# Editing a nanobody against a rhodanese domain-containing protein

The target, a rhodanese domain-containing protein from *Undibacterium*, possibly represented by one domain: MEHMNQTEQTEQTKQIVSVAEFMRELSSANPPAVIDVRRRPAFEADSLQVVGAVWLDPEQVTNWAPALTQQQNVVVYCIKGHEVGINCASALNEAGIAARYLEGGLEAYKQAGGMLARRAG

The starting binder, a nanobody (VHH): QVQLVESGGGVVQTGDSLMLSCTVSGHIFNNHLVGWFRQTPRKQREFVAAILPTIGLIIYGNSVKGRFTVSRDNAKNMVYLRMNSLKPEDTAVYFCAVIRFDSGRNPRESDVDYWGQGTQVTVSS

Computed backbone of the complex, before any changes:
Amino acid sequence: MEHMNQTEQTEQTKQIVSVAEFMRELSSANPPAVIDVRRRPAFEADSLQVVGAVWLDPEQVTNWAPALTQQQNVVVYCIKGHEVGINCASALNEAGIAARYLEGGLEAYKQAGGMLARRAG
Amino acid sequence: QVQLVESGGGVVQTGDSLMLSCTVSGHIFNNHLVGWFRQTPRKQREFVAAILPTIGLIIYGNSVKGRFTVSRDNAKNMVYLRMNSLKPEDTAVYFCAVIRFDSGRNPRESDVDYWGQGTQVTVSS
């Protein structure tokens, strides 16, 4: 068996991470940098974030993505793990930053019992 | 409550380097920068540089890019401003600050939730 599983995993997971794996990584010695990329109305409507996350406006991704050039392991998330998260992860990778998006987004993370923090108001 | 204590100010000569330190106590939310503003007597406080603690994103004010760097020691809850190639125009009171971050605009004085007491930096010619 040549590296088919590794190649398939690399192609399929190059930009995606499951909630289970993400939660394990958050508890590791070198956790990913976590970026909340919900659009501003959704971010403002829900003050809960993944513990350790920083909100960066997805409409400004072309401005902030290059400023993260020293990051080696980034996970972005939006509400459900759809277009916004995928687009932000792609923009980061185009800027040379290894980035993945969280499968199922904040919703799946909450359902799995992931640790949350309430942002200041 | 958040407390900020600066140290490291003083008198130096043009071309010298100087490092300022800020000890941060209390809880800082993830969307807050920790960083530096400076003020001369005739001006509002000017943004100098700041870092987002969790992801290490660093933002520099226009007048200091390339000469100053910001870093953080998470274990000591400290943020540093290393100032290189100092000029007389860098003479100011430097304030540590906790700043609400909005990725759509540059930090400004109205975004600051907590200020330090300030430390004087004087650059002689």
């Amino acid at each position: 068996m040549e590296h088919m599983n590794q190649t398939e995993q690399t192609e399929q997971t190059k930009q995606i991470v499951s909630v289970a794996e993400f939660m394990r990584e958050l508890s590791s010695a070198n956790p990913p940098a976590v970026i909340d990329v919900r659009r501003r109305p959704a971010f403002e409507a829900d003050s809960l974030q993944v513990v350790g996350a920083v909100w960066l406006d997805p409409e400004q991704v072309t401005n902030w993505a290059p400023a993260l050039t020293q990051q080696q392991n980034v996970v972005v998330y939006c509400i459900k793990g759809h277009e916004v998260g995928i687009n932000c992860a792609s923009a980061l990778n185009e800027a040379g930053i290894a980035a993945r998006y969280l499968e199922g987004g904040l919703e799946a993370y909450k359902q799995a019992g992931g640790m949350l923090a309430r942002r200041a108001g | 409550q958040v407390q900020l204590v600066e140290s490291g100010g003083g008198v130096v000569q043009t071309g010298d380097s100087l490092m300022l330190s800020c000890t941060v106590s209390g809880h800082i939310f993830n969307n807050h920068l920790v960083g530096w503003f400076r003020q001369t007597p005739r001006k509002q406080r000017e943004f100098v540089a700041a870092i987002l603690p969790t992801i290490g994103l660093i933002i520099y004010g226009n007048s200091v890019k390339g000469r100053f760097t910001v870093s953080r020691d998470n274990a000591k809850n400290m943020v540093y401003l290393r100032m290189n190639s100092l000029k007389p125009e860098d003479t100011a009171v430097y304030f540590c600050a906790v700043i609400r971050f909005d990725s759509g605009r540059n930090p400004r004085e109205s975004d600051v939730d907590y200020w330090g007491q300030g430390t004087q930096v004087t650059v002689s010619s």

Residues are numbered sequentially along each chain, not by an antibody scheme. All structures and binding outcomes here were computed, and none was measured.

The site centred on the target's Ala53 to Asp57, a loop segment, and the helical Ala67 and Leu68. The binder's CDR1 reached the target's Ala53, Val54 and Ala120; CDR2 met Ala33, Val54, Leu56, Ala67, Leu68 and Gln71; and CDR3 met Arg40, Leu56 and Asp57. Every edit was made in the binder, on the best design so far, and judged against it.

## The CDR1 and CDR2 surface

The first design, p.Leu57Val, shortened a CDR2 leucine that lay against the target's Leu56, Ala67 and Leu68. It was a poorer predicted binder, with no reliable placement on the target. Valine probably lacked the reach to cover this hydrophobic patch.

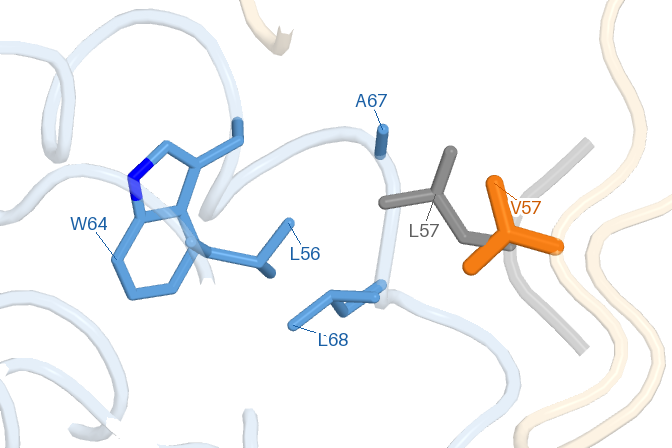
The p.Leu57Val edit near target Leu56, Ala67 and Leu68, with the old side chain gray, the new one orange and target residues blue. These views use one predicted model apiece and draw its polar contacts as dashes; the discussion ignores those that don't recur across predictions.

Next, p.Thr54Leu replaced a CDR2 threonine that only grazed the target's Val54. This was predicted to diminish binding and left the binding mode uncertain. So faint a contact does not explain the loss, though threonine may have supported the loop's shape.

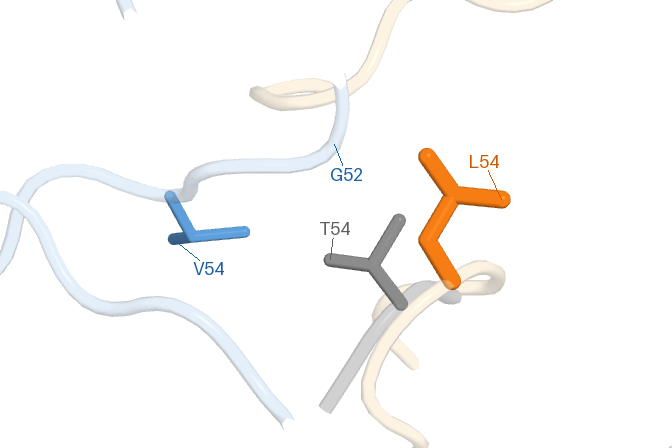
The p.Thr54Leu edit beside target Gly52 and Val54.

In CDR1, Asn30 hydrogen-bonded to the backbone of the target's Ala53 and rested on its Val54. Lengthening it with p.Asn30Gln gave a predicted loss. No dependable complex emerged, perhaps because the extra methylene displaced the amide from its partner.

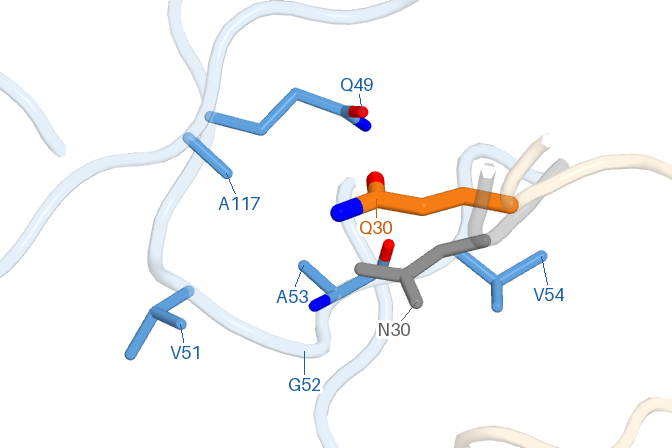
The p.Asn30Gln edit near target Gly52, Ala53 and Val54.

The edit p.Asn30Arg put a long, charged residue at the same contact with Ala53 and Val54. It was predicted to be damaging, again without a settled orientation. Both results suggested that this spot favoured a short side chain.

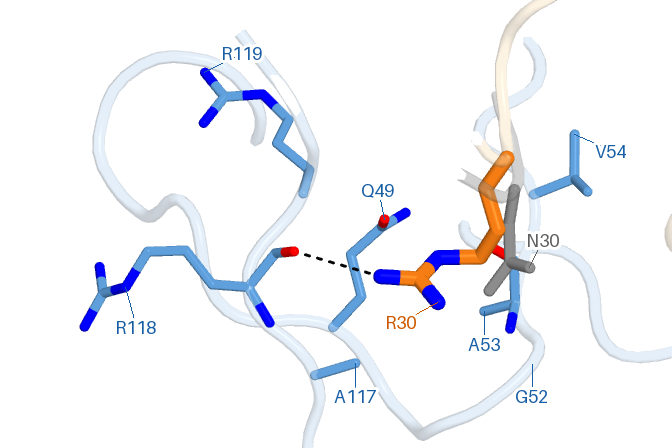
The p.Asn30Arg edit near target Ala53, Val54 and Arg119.

The binder's neighbouring Asn31 had no persistent target contact. Changing it with p.Asn31Leu was predicted to diminish binding, and the nanobody could not be placed with confidence. The contacts offered no explanation.

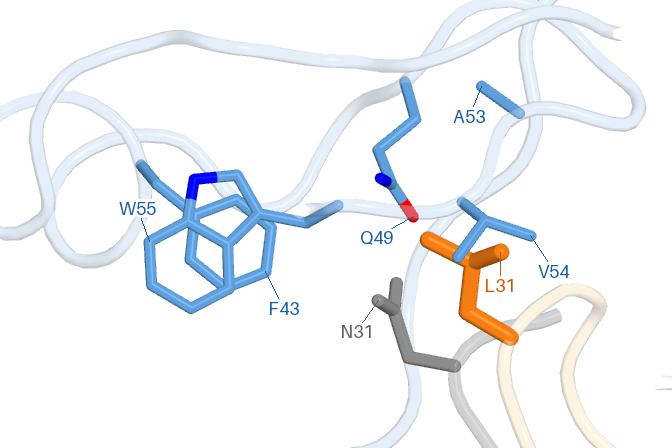
The p.Asn31Leu variant, laid onto the earlier design's pose, near target Val54 and Trp55.

A larger replacement for that unengaged asparagine, p.Asn31Trp, was predicted to be tolerated but brought no clear benefit, and was not kept. The indole lay against the target's Arg119, which may have offset a cost of losing asparagine.

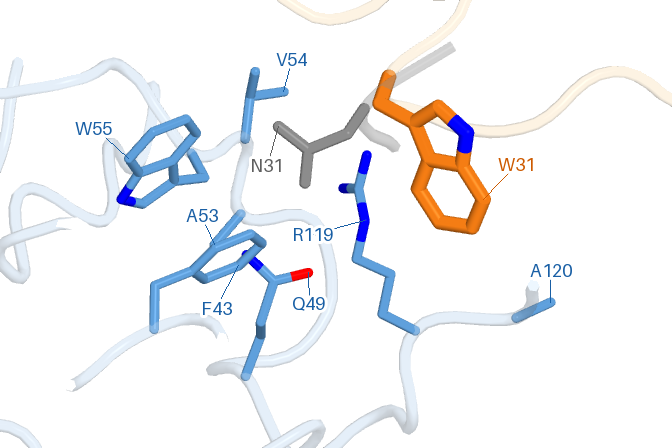
The p.Asn31Trp edit near target Trp55 and Arg119.

With p.Leu57Pro, the leucine covering the target's Leu56, Ala67 and Leu68 was edited again. The design was a poorer predicted binder, and its position was unresolved. Proline both shortens the side chain and constrains the backbone, and either could have mattered.

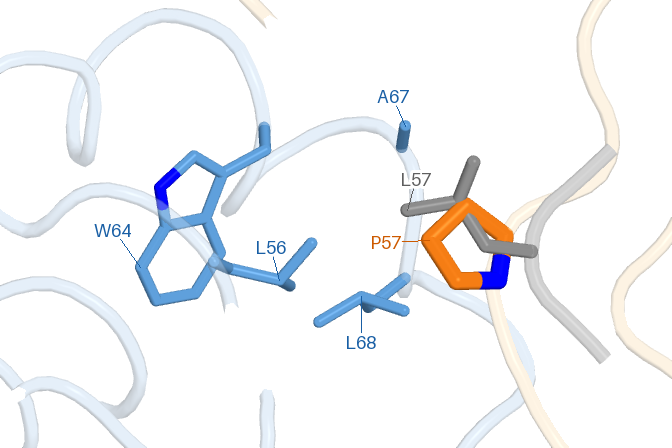
The p.Leu57Pro variant, laid onto the earlier design's pose, near target Leu56, Ala67 and Leu68.

The pair p.Asn31Phe/p.Leu52Pro changed the unengaged Asn31 and a CDR2 leucine that brushed the target's Val54. A large predicted loss followed, with no credible docking. Proline may have distorted the start of CDR2, but neither edit was tested alone.

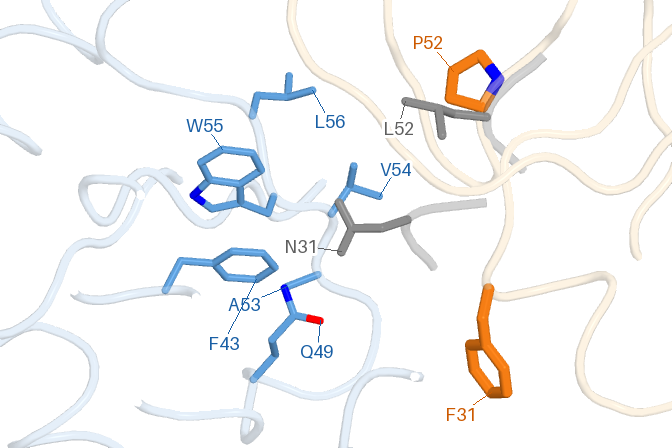
The p.Asn31Phe/p.Leu52Pro variant, laid onto the earlier design's pose, near target Val54, Trp55 and Leu56.

## The contact with target Arg40

In CDR3, Asp102 formed a salt bridge with the target's Arg40. Neutralising it with p.Asp102Asn left predicted binding about the same, and the edit was not retained. Asn102 found no lasting partner, and the binder's Ser103 stopped packing on the target's Leu56. The salt bridge apparently contributed little, as is common for ion pairs that compete with water.

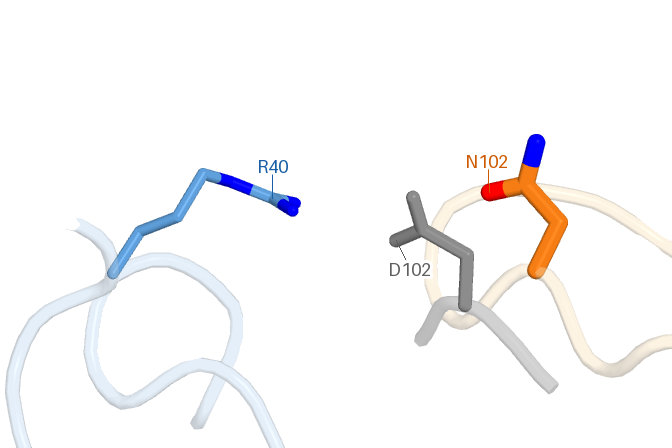
The p.Asp102Asn edit beside target Arg40.

The design p.Asn31Trp/p.Asp102Asn combined two earlier edits, replacing the unengaged asparagine and the aspartate paired with Arg40. Together they were predicted to be damaging, and no trustworthy complex resulted. Each had been tolerated alone, so small costs may have accumulated. The starting sequence remained the best design so far.

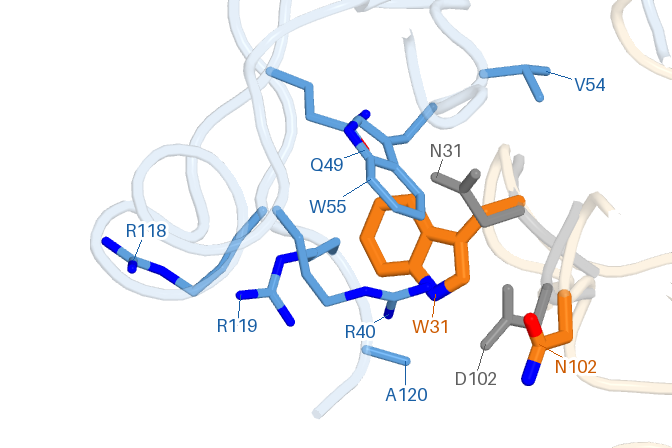
The p.Asn31Trp/p.Asp102Asn variant, laid onto the earlier design's pose, near target Arg40, Trp55 and Arg119.

## The hydrophobic patch and its margins

The binder's Gly56, in CDR2, lay in faint contact with the target's Gln71. The edit p.Gly56His was predicted to boost binding and was carried forward. Histidine packed against the target's Gln70 and Gln71, and its backbone hydrogen-bonded to Gln71. The binder's Ile55 lost its own backbone bond to Gln71, and Ser103 lost its contacts with the target's Leu56 and Asp57. The added surface against the glutamines presumably outweighed these losses.

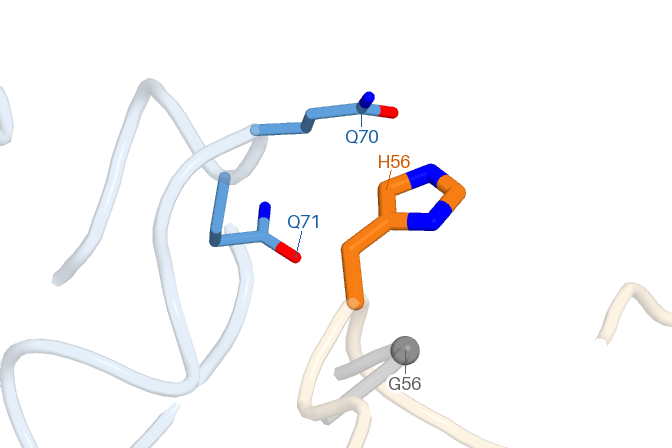
The p.Gly56His edit beside target Gln70 and Gln71.

Next, p.Phe29Leu/p.Leu57Arg replaced the CDR1 ring resting on the target's Ala120 and the leucine over the hydrophobic patch. The result was a far poorer predicted binder with no well-defined placement. A charge against the target's Leu56 and Leu68 would plausibly be costly, although loss of the ring could also have contributed.

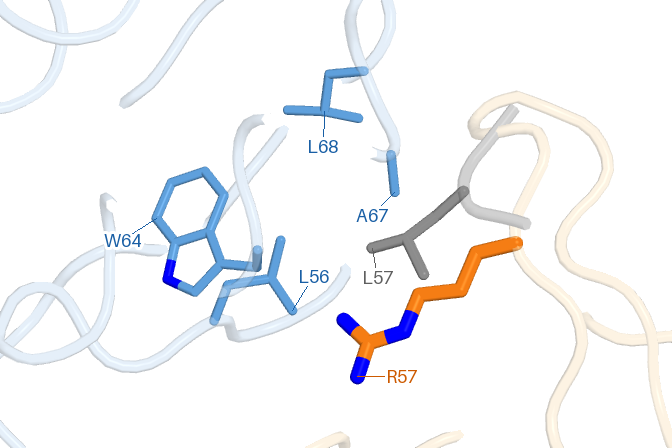
The p.Leu57Arg edit near target Leu56, Ala67 and Leu68.

Arg105, in the binder's CDR3, had no steady partner on the target. Replacing it with p.Arg105Phe produced a predicted gain, and this became the best design so far. The ring packed on the target's helical Asn63, Trp64 and Ala67. The binder's Ser103 regained its hydrogen bond to the backbone of target Asp57 and touched Gln60, while the binder's Leu57 left Ala67. Phenylalanine probably buried a nonpolar surface that the flexible, charged arginine had left unused.

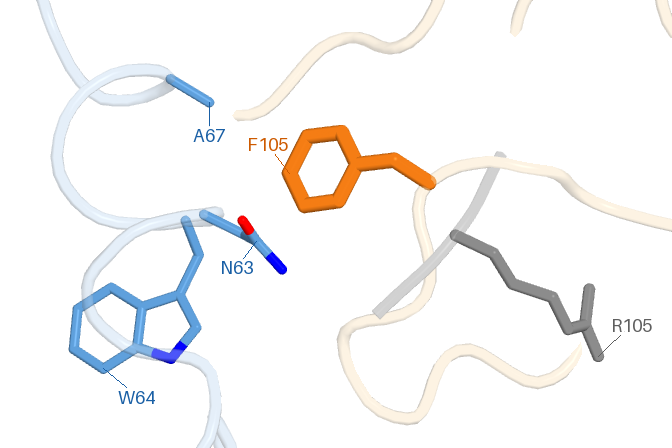
The p.Arg105Phe edit beside target Asn63, Trp64 and Ala67.

The edit p.Phe29Tyr added a hydroxyl to the ring lying on the target's Ala120. It was predicted to be advantageous and was kept. Tyr29 made the same contact, with no new hydrogen bond, so the reason for the gain was unclear. A more polar ring may simply have suited this location.

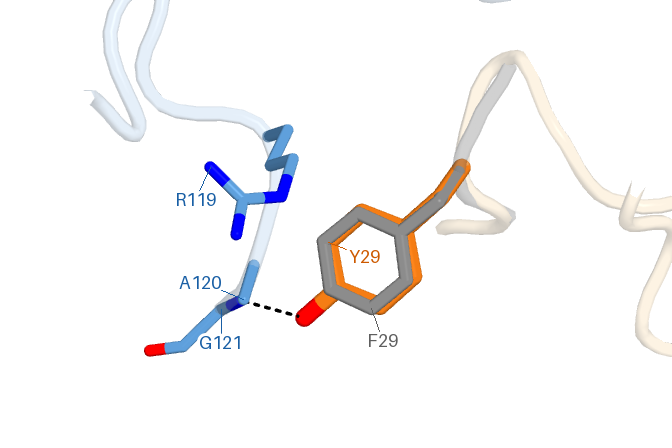
The p.Phe29Tyr edit near target Arg119, Ala120 and Gly121.

## The target backbone and the CDR2 loop

In p.His56Gly/p.Ser103Asn, position 56 reverted to glycine while CDR3 gained an amide. His56 had been packing on the target's Gln70 and Gln71 and hydrogen-bonding to both; Ser103 had bonded to the backbone of target Asp57 and touched Gln60. The design was a better predicted binder, and both edits were carried forward.

Asn103 hydrogen-bonded to the backbone of the target's Trp55 and Asp57 and packed on Trp55 and Leu56. Gly56 only skimmed the target, but the binder's Leu57 returned to Ala67, with which its Ile58 now formed a backbone-to-backbone hydrogen bond. The Asp102 salt bridge disappeared, as did contacts the binder's Asn31 had acquired with target Trp55. An amide can both donate and accept hydrogen bonds, which suits exposed backbone, and glycine may have let CDR2 settle closer. The two contributions could not be separated.

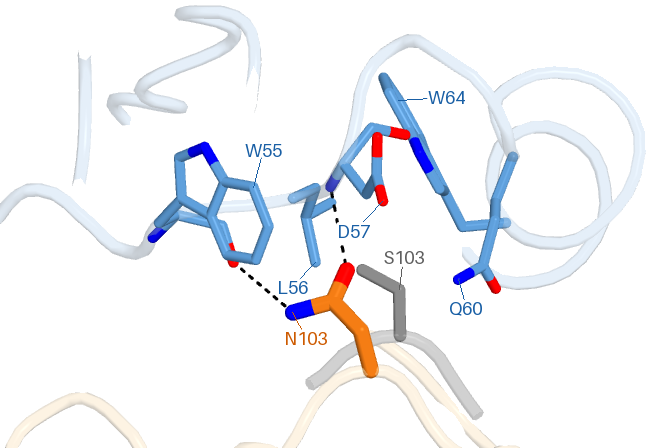
The p.Ser103Asn edit near target Trp55, Leu56 and Asp57.

By this stage the binder's Ile55 nestled among the target's Ala33, Ile35, Val54, Leu56 and Leu68. The edit p.Ile55Thr was predicted to diminish binding sharply and was discarded. Threonine retained only the Val54 packing and made a backbone hydrogen bond to Gln71. New contacts from the binder's Asn103 to Asp57 and its Phe105 to Asn63 did not compensate. A smaller, polar side chain probably left this hydrophobic hollow underfilled.

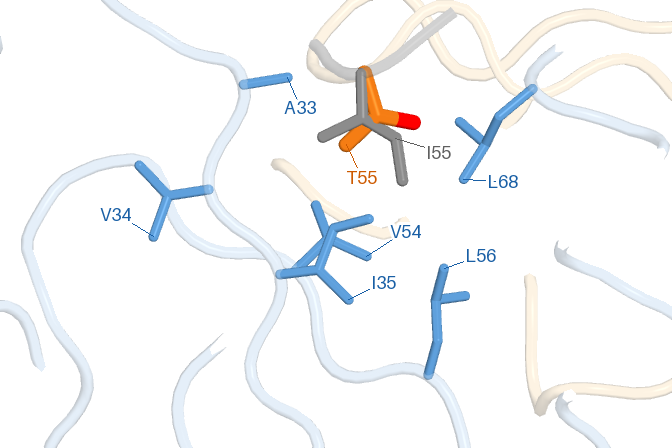
The p.Ile55Thr edit among target Ala33, Ile35, Val54, Leu56 and Leu68.

The same substitution farther along CDR2, p.Ile58Thr, changed a residue that held the target's Ala67 through backbone alone. It was predicted to be tolerated, with essentially no change, and was not adopted. Thr58 kept that bond and added a side-chain hydrogen bond to the Ala67 backbone. The backbone of the binder's Val70 also bonded to the target's Gln70, and Phe105 touched target Asn63. The new polar bonds may merely have replaced bonds to water.

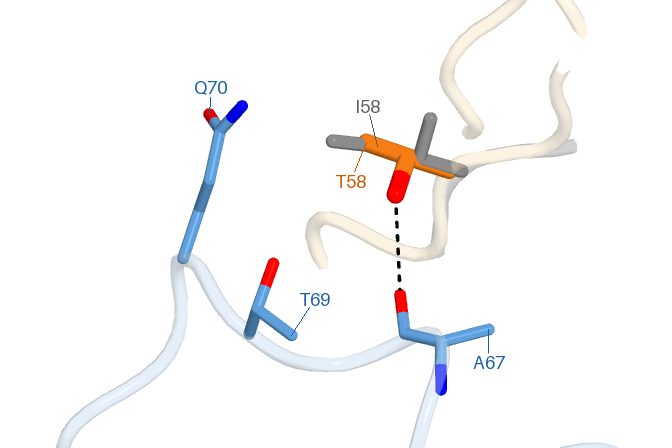
The p.Ile58Thr edit near target Ala67, Thr69 and Gln70.

## The assembled interface

The best design overall carried p.Phe29Tyr/p.Ser103Asn/p.Arg105Phe, with glycine restored at position 56. It was a far better predicted binder than the start, and its interface was modelled with confidence.

Its sequence: QVQLVESGGGVVQTGDSLMLSCTVSGHIYNNHLVGWFRQTPRKQREFVAAILPTIGLIIYGNSVKGRFTVSRDNAKNMVYLRMNSLKPEDTAVYFCAVIRFDNGFNPRESDVDYWGQGTQVTVSS

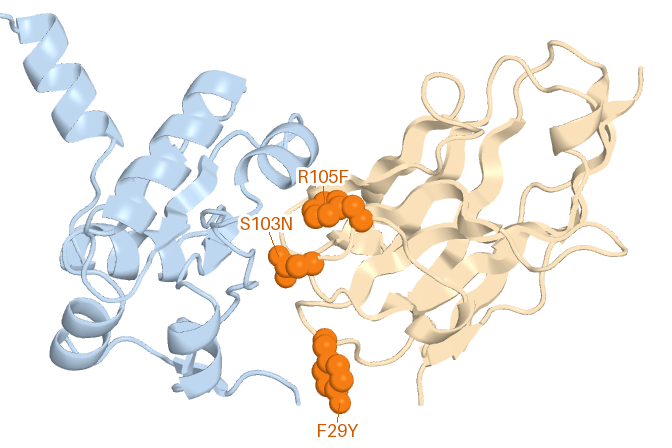
The whole final complex, with the target pale blue, the binder pale orange and side chains that differ from the start as orange spheres.

The predictions favoured a binder that filled the target's hydrophobic surface. The binder's Ile55 occupied the hollow formed by Ala33, Ile35, Val54, Leu56 and Leu68, and its Leu57 covered Leu56, Ala67 and Leu68; both positions called for full-sized aliphatic side chains. The binder's Leu52 and Phe101 added packing on Val54 and Leu56, respectively. Aromatic residues were favoured at binder positions 105 and 29: phenylalanine against the target's Trp64 and tyrosine against its Ala120.

The polar contacts ran mainly to the target's backbone, from the binder's Asn103 (introduced together with Gly56) to Trp55 and Asp57, and from the backbone of its Ile58 to Ala67. The framework Arg72 also hydrogen-bonded to the target's Gln71, whereas the salt bridge to Arg40 appeared dispensable.

The predictions argued against threonine at binder position 55, shorter residues or proline at 57, leucine at 31 or 54, and longer side chains at 30, where asparagine finally rested on the target's Gly52. They also warned against assuming that separately tolerated edits would be tolerated together.